# Designing a minibinder against ketosteroid isomerase

Target, a bacterial ketosteroid isomerase: MSDQANQEPPARRAGLLSQKAVSRGDREGWLALFAEQATIEDPVGVSPFDPTGKGQVGKAAIEAFYDNVISKAKVSFDYPRSYAAGDECAFVGTVYVEIPGMPEQGSEGVFVYRVNEQGLLLSLRAFWEIERPQWVGDPQPPVGRER

Starting binder, 69 residues: MAYPLAAYFYSVVQDELDDDDLTDEEEAEFVARIARKVRRELKERGFTRRTFDEIKRMVLRAIRAVRSQ

In silico complex, binder last:
Amino acid sequence: MSDQANQEPPARRAGLLSQKAVSRGDREGWLALFAEQATIEDPVGVSPFDPTGKGQVGKAAIEAFYDNVISKAKVSFDYPRSYAAGDECAFVGTVYVEIPGMPEQGSEGVFVYRVNEQGLLLSLRAFWEIERPQWVGDPQPPVGRER
Amino acid sequence: MAYPLAAYFYSVVQDELDDDDLTDEEEAEFVARIARKVRRELKERGFTRRTFDEIKRMVLRAIRAVRSQ
Repeated sequence: MSDQANQEPPARRAGLLSQKAVSRGDREGWLALFAEQATIEDPVGVSPFDPTGKGQVGKAAIEAFYDNVISKAKVSFDYPRSYAAGDECAFVGTVYVEIPGMPEQGSEGVFVYRVNEQGLLLSLRAFWEIERPQWVGDPQPPVGRER
Repeated sequence: MAYPLAAYFYSVVQDELDDDDLTDEEEAEFVARIARKVRRELKERGFTRRTFDEIKRMVLRAIRAVRSQ
């Protein structure tokens, strides 16, 4: 029973570590999870933070994205389901983002992490729709959310 | 990390706001200018569901959020 927790698929493990590092504000711990040539697409496609739709490519771009965007917010994750296959894991649920002075917002989506053979993140592809109606303000947060 | 439009508004204001001592009139002019810029950028990227008034309100909130840092 307990031994199964020690055999978490590498992509699920990396996703969970990424989520924990972000929610705790652990910049160095988060950056260390990424391979040098990793890519973040958040959301996938053309967006306000990604006008070309090619993602944040490479560790320097990911570092800038953390410093300019992620670090400005308190982030929590409520992913009641995840599915690991091969070197990837898809998490399904909601990301809650709060910037002081702005309303808290939750974005429901699918978040796919992929790793290399060393267990380092090669990609994060976040499938969510910026203009979809989202949870906003102060309703009861979903159960299991960390703050 | 699914950063919503609020984070985009905050980021744009943070980059553009370079004077903490704006009069109410100067603030209104800044809000209108940033809202027009943001609306154009969103439109060019295919995001058309927010009205100009909604964008102005979020820009104003972002100004206050940036100043409280």

The site combines a hydrophobic pocket around the target's Ile70, Phe77 and Val97 with loops bearing Asp42, Phe49, Met102 and Glu131. The binder's N-terminus reaches into the pocket, while its helices and a connecting loop cover the surroundings. All structures and binding effects here are computed, not measured.

## M1Y

Q: I'm worried M1Y might wreck binding. Should I be?

A: Yes, binding is predicted to worsen. The binder's Met1 nestles among the target's Val22, Trp30, Ile70 and Phe77. With tyrosine, no reliable pose emerges, perhaps because the pocket prefers a flexible, unbranched chain.

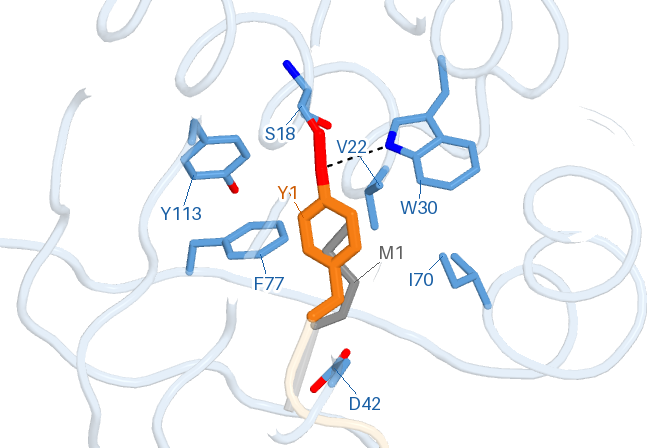
M1Y beside the target's Val22, Trp30 and Phe77, with old side chains gray, new ones orange and target residues blue. The close-ups each come from a single predicted structure, whose polar contacts are dashed; the text follows the consensus of the predictions, so the two can differ.

## M58Y+A62M

Q: Is M58Y+A62M predicted to strengthen or weaken binding?

A: To weaken it. In the binder's third helix, Met58 rests on the target's Pro103 and Ala62 on its Met102. The variant's placement is uncertain; either larger side chain could crowd this loop.

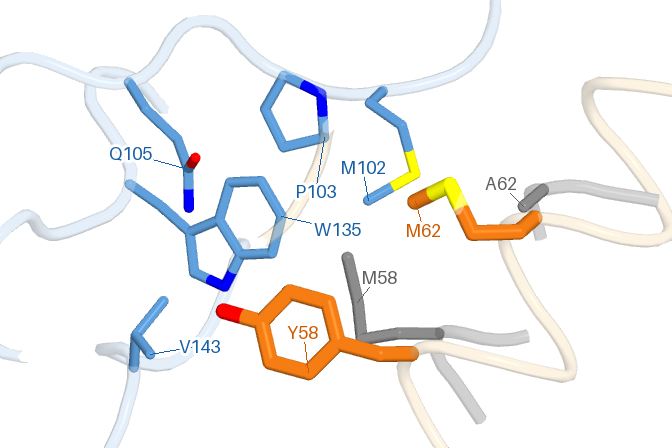
M58Y+A62M with the target's Met102 and Pro103.

## Y3A+D20E

Q: Y3A+D20E would impair recognition of the target. True?

A: Not true; predicted recognition improves, and both changes are kept. The binder's Tyr3 lies against the target's Val69, Ile70 and Val97, whereas Ala3 meets Phe49, as Ser11 now does. Position 20 makes no lasting contact either way, so removing the ring plausibly helps the N-terminus settle, though this is not isolated.

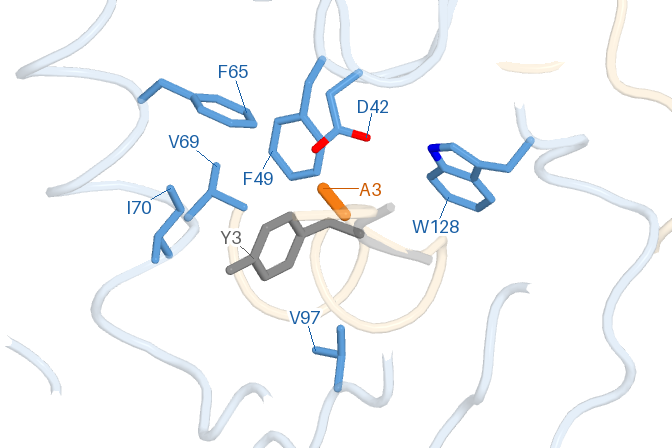
Y3A with the target's Phe49, Val69, Ile70 and Val97.

## L5V+A7M+F47K

Q: Would L5V+A7M+F47K bind better or worse than the best design so far?

A: Far worse, by prediction, with no dependable pose. The binder's Leu5 contacts the target's Ile130 and Trp135, Ala7 contacts Phe49, and Phe47 bridges the Val46–Pro48 stretch and Ile130. Lysine may suit that largely nonpolar patch poorly, but any of the changes could be responsible.

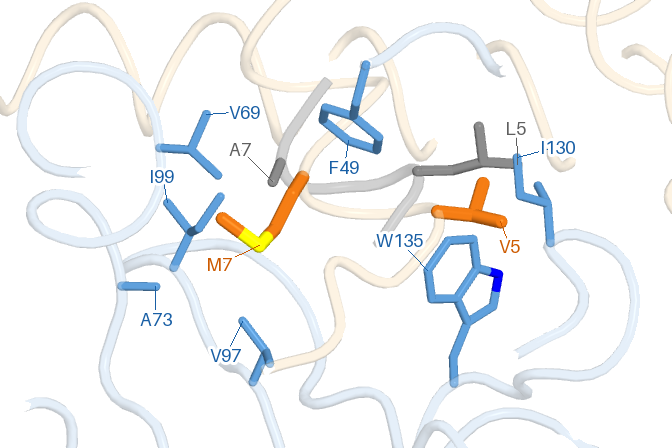
L5V+A7M with the target's Phe49, Ile130 and Trp135.

## P4Q+R45Y

Q: With P4Q+R45Y, is binding tightened or loosened?

A: Loosened, the prediction suggests. The binder's Pro4 sits on the target's Val97 and Gln105; Gln4 instead meets Phe49 and Phe65 and hydrogen-bonds to the Asp42 backbone. Tyr45 loses Arg45's contact with the target's Pro51 and its hydrogen bond to the Pro48 backbone. The rearranged N-terminus may fit less well.

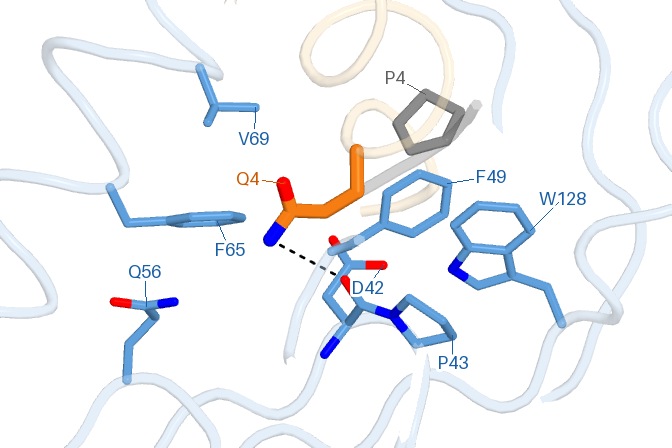
P4Q with the target's Asp42, Phe49 and Phe65, the old binder overlaid on the new pose.

## Y10E+R45E

Q: Should I worry that Y10E+R45E might wreck binding?

A: Yes, predicted binding drops sharply, and the pose becomes uncertain. The binder's Tyr10 covers the target's Ile99, and Arg45 lies along Val46 and Pro51. Both are nonpolar surfaces, where a carboxylate would probably lose water without finding a partner.

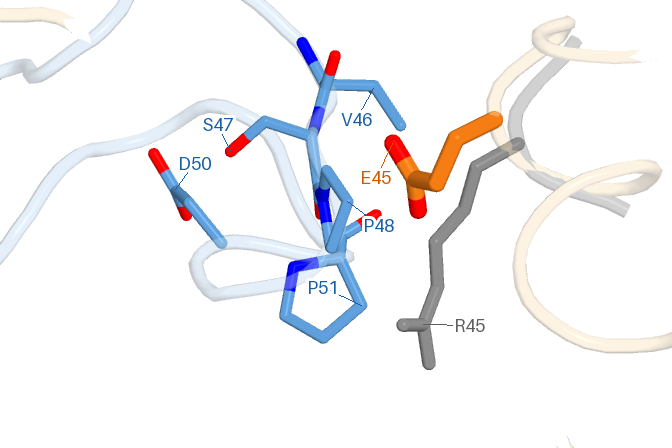
R45E with the target's Val46, Asp50 and Pro51, the variant overlaid on the earlier pose.

## L5I+R61E+A62M

Q: Is L5I+R61E+A62M expected to strengthen or weaken binding?

A: To weaken it greatly, leaving no trustworthy pose. The binder's Arg61 hydrogen-bonds to the target's Gly101 backbone and lies over Met102 and Pro103. Charge reversal there, extra bulk at neighboring position 62, or reshaping Leu5 beside the target's Ile130 could each contribute.

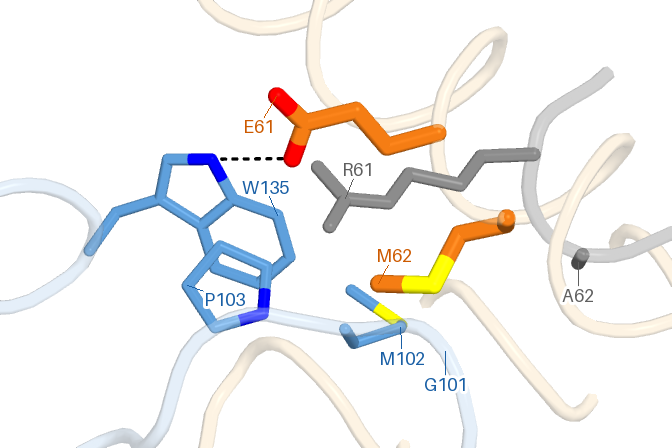
R61E+A62M with the target's Gly101, Met102 and Pro103.

## A7T+R61K

Q: A7T+R61K would impair recognition. True?

A: Not true; predicted recognition holds about steady, and the changes are not kept. The binder's Thr7 retains the target's Phe49 and adds Ile99, while Lys61 only grazes the loop that Arg61 grips. The effects may cancel, or both may be small.

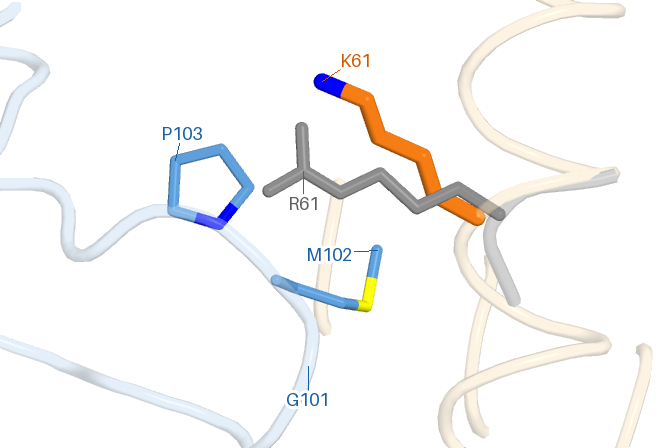
R61K with the target's Gly101, Met102 and Pro103.

## F9V+R50M+R61F

Q: Would F9V+R50M+R61F bind better or worse than the best design so far?

A: Neither; the prediction is about the same, so nothing carries forward. The binder's Val9 gives up Phe9's faint contacts, and Met50 loses Arg50's hold on the target's Trp135. Phe61 covers the target's Met102, Pro103 and Pro139 without bonding to Gly101, suggesting that this hydrogen bond is dispensable.

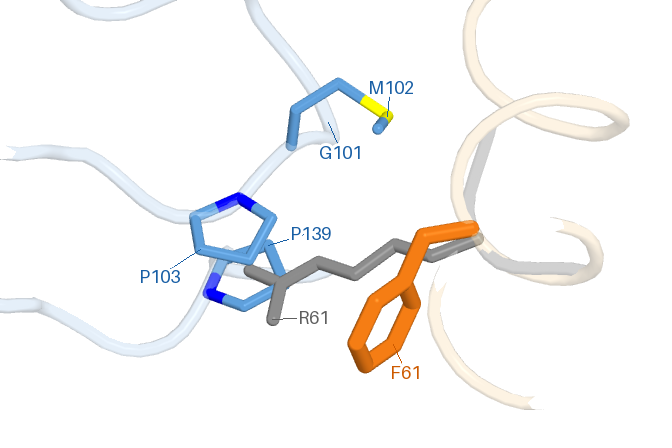
R61F with the target's Met102, Pro103 and Pro139.

## A6P

Q: With A6P, is binding tightened or loosened?

A: Tightened, according to the model, and the change stays. The binder's Pro6 keeps alanine's contact with the target's Met102 and adds Pro103, although Ala2 loses its hold on Asp42 and Val95. Proline is well tolerated in a helix's first turn and may stiffen this one while adding nonpolar surface.

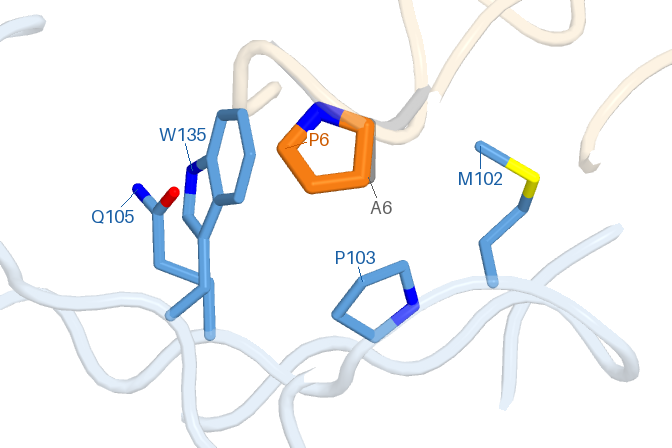
A6P with the target's Met102 and Pro103.

## A2G+Q14E+R45L

Q: I'm worried about A2G+Q14E+R45L. Should I be?

A: No, predicted binding improves, and all three changes are kept. The binder's Gly2 gives up alanine's contact with the target's Trp128 but restores the backbone hydrogen bond to Asp42. Glu14 turns glutamine's hydrogen bond with the target's Lys72 into a salt bridge. Leu45 trades arginine's hydrogen bond for nonpolar contact across Val46, Pro48 and Pro51. Each could contribute.

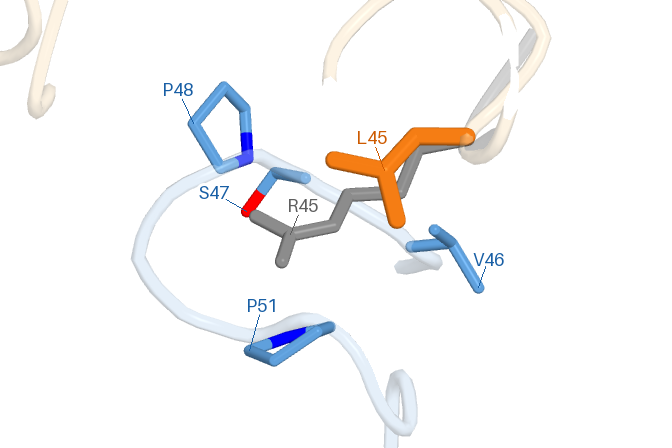
R45L with the target's Val46, Pro48 and Pro51.

## M1R+A65L

Q: Is M1R+A65L predicted to strengthen or weaken binding?

A: To weaken it severely, with no settled pose. Arginine brings charge to the binder residue that occupies the target's Val22, Ile70 and Phe77 pocket. Leucine adds bulk where the binder's Ala65 lies against the target's Gly101 and Met102. Either could disrupt the fit.

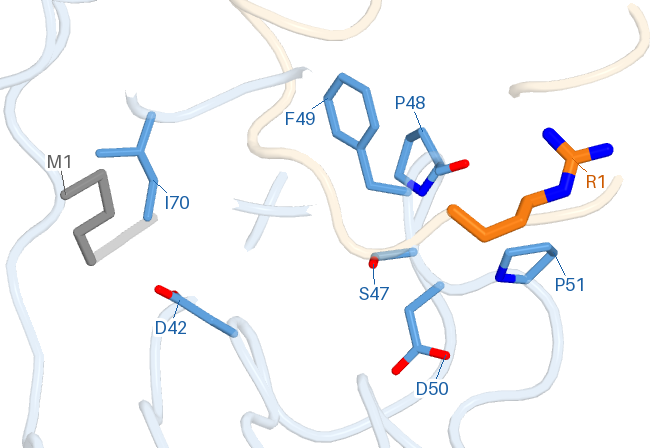
M1R with the target's Asp42, Phe49 and Ile70, the variant overlaid on the earlier pose.

## M1I+E54Y+Q69F

Q: M1I+E54Y+Q69F would impair recognition. True?

A: True; predicted recognition suffers badly, and the binder cannot be placed reliably. Its Glu54 and Gln69 merely brush the target's Trp135 and Pro100, so suspicion falls on position 1. Isoleucine is hydrophobic, but shorter than methionine and branched, so shape may matter in the pocket.

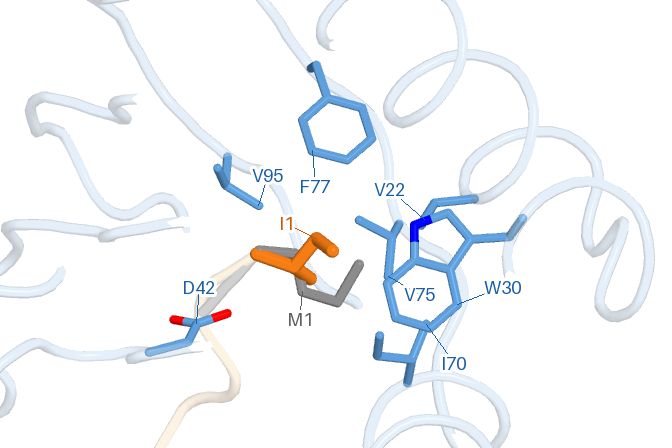
M1I with the target's Val22, Ile70 and Phe77.

## G2V+R49H

Q: Would G2V+R49H bind better or worse than the best design so far?

A: Worse, as modelled. The binder's Val2 keeps the backbone bond to the target's Asp42 and adds Phe65, Ile70, Val75 and Val97. His49 holds the target's Glu131 much as Arg49 does. These contacts do not explain the decline; reduced flexibility or lost positive charge might.

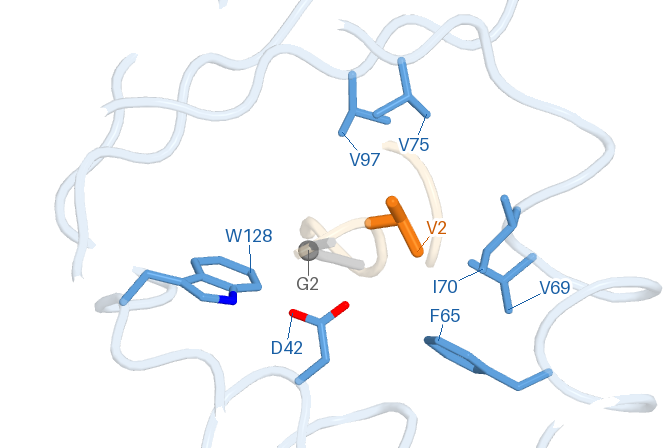
G2V with the target's Asp42, Phe65, Ile70 and Val97.

## L5I

Q: With L5I, is binding tightened or loosened?

A: Loosened, in the prediction. Like leucine, the binder's Ile5 touches the target's Ile130, and it adds Pro48, Trp135 and a backbone hydrogen bond to Gln105. The contacts alone would suggest a gain. Branching next to the backbone may strain the helix start, which also fits the earlier Val5 and Ile5 variants.

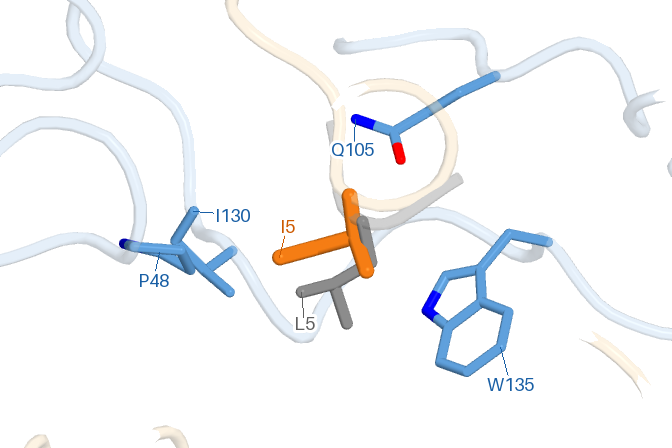
L5I with the target's Pro48, Gln105, Ile130 and Trp135.

## Y8I+F9W+L45T

Q: I'm worried Y8I+F9W+L45T might wreck binding. Should I be?

A: Yes, predicted binding is much poorer, and the pose is unresolved. The binder's Tyr8 and Leu45 together cover the target's loop from Val46 to Pro51, and smaller replacements may leave it exposed. Enlarging Phe9, which rests on the target's Trp135, could also interfere.

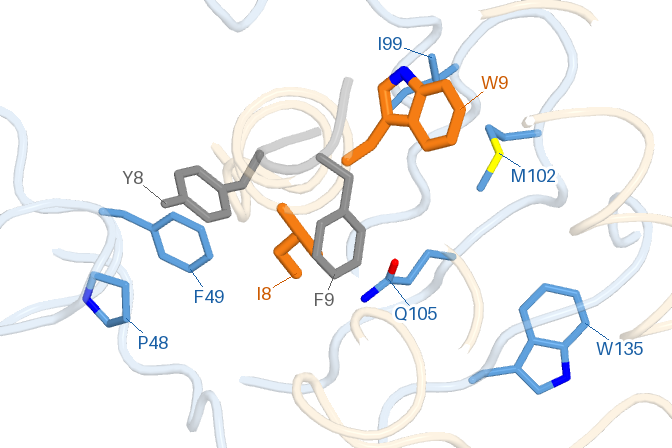
F9W+Y8I with the target's Pro48, Phe49 and Trp135.

## P4A+S11N

Q: Is P4A+S11N predicted to strengthen or weaken binding?

A: To strengthen it, so both changes stay. The binder's Ala4 retains proline's contacts with the target's Val97 and Gln105, while Ala3 gains a backbone hydrogen bond to Asp42 and Met1 shifts toward Phe111. Asn11 exchanges serine's contact with Phe49 for hydrogen bonds to the target's Lys72 and Asn68 backbone. A freer N-terminus, the polar bonds, or both may help.

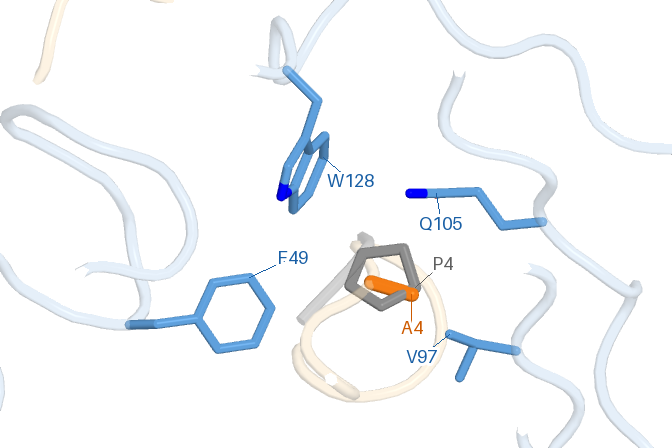
P4A with the target's Val97 and Gln105.

## Y8Q+E54A

Q: Y8Q+E54A would impair recognition. True?

A: True; predicted recognition falls steeply, with no credible pose. Glutamine removes the binder's aromatic cover over the target's Pro48 and Phe49, and Ala54 shortens a side chain that reaches Pro139. Losing the ring seems the likelier cause, though it is never tested alone.

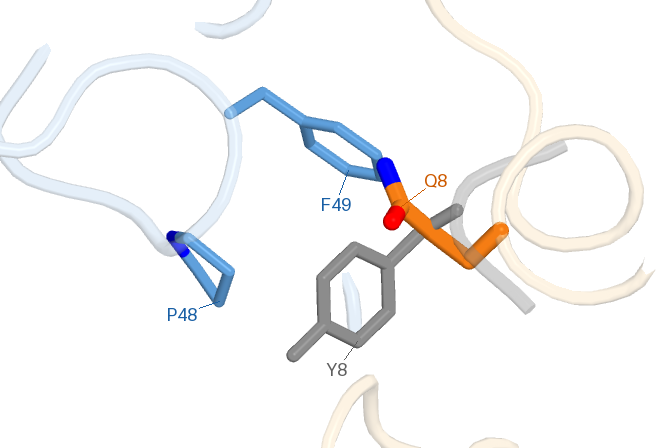
Y8Q with the target's Pro48 and Phe49.

## The final design

The best design carries A2G+Y3A+P4A+A6P+S11N+Q14E+D20E+R45L. It is predicted to bind far better than the start, with a confidently modelled interface.

Final sequence: MGAALPAYFYNVVEDELDDEDLTDEEEAEFVARIARKVRRELKELGFTRRTFDEIKRMVLRAIRAVRSQ

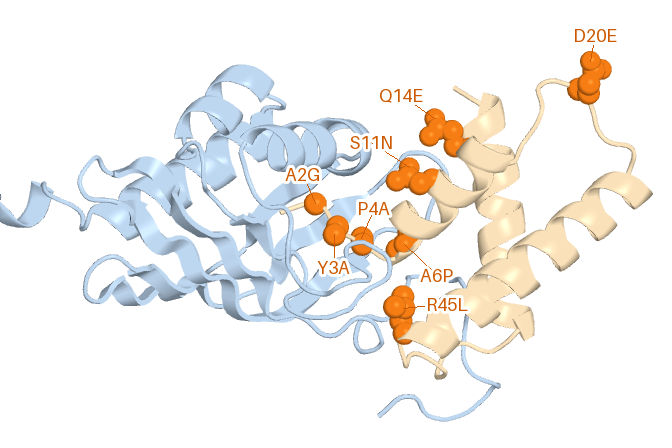
The final complex, with the target pale blue, the binder pale orange and side chains that differ from the start as orange spheres.

## What this target wants

The predictions favor methionine at binder position 1, finally lodged against the target's Phe77, Phe111 and Leu124. Small residues at positions 2 to 4 follow, apparently letting the backbone hydrogen-bond to the target's Asp42. Leu5 and Pro6 suit the start of the first helix.

They also favor nonpolar cover: the binder's Tyr8 and Leu45 on the target's Pro48 loop, Tyr10 on Ile99, and Phe47 on Ile130. The binder's Asn11 and Glu14 offer polar partners to the target's Lys72, and the backbone at positions 48 and 49 holds Glu131. Position 61 appears to tolerate lysine or phenylalanine.

The predictions discourage replacing Met1 or putting isoleucine at position 5. With less certainty, since these changes come in combinations, they discourage charge at positions 10 and 47, glutamate at 45 and 61, losing the ring at 8, and bulk at 62 and 65. Extra contacts alone do not guarantee better predicted binding.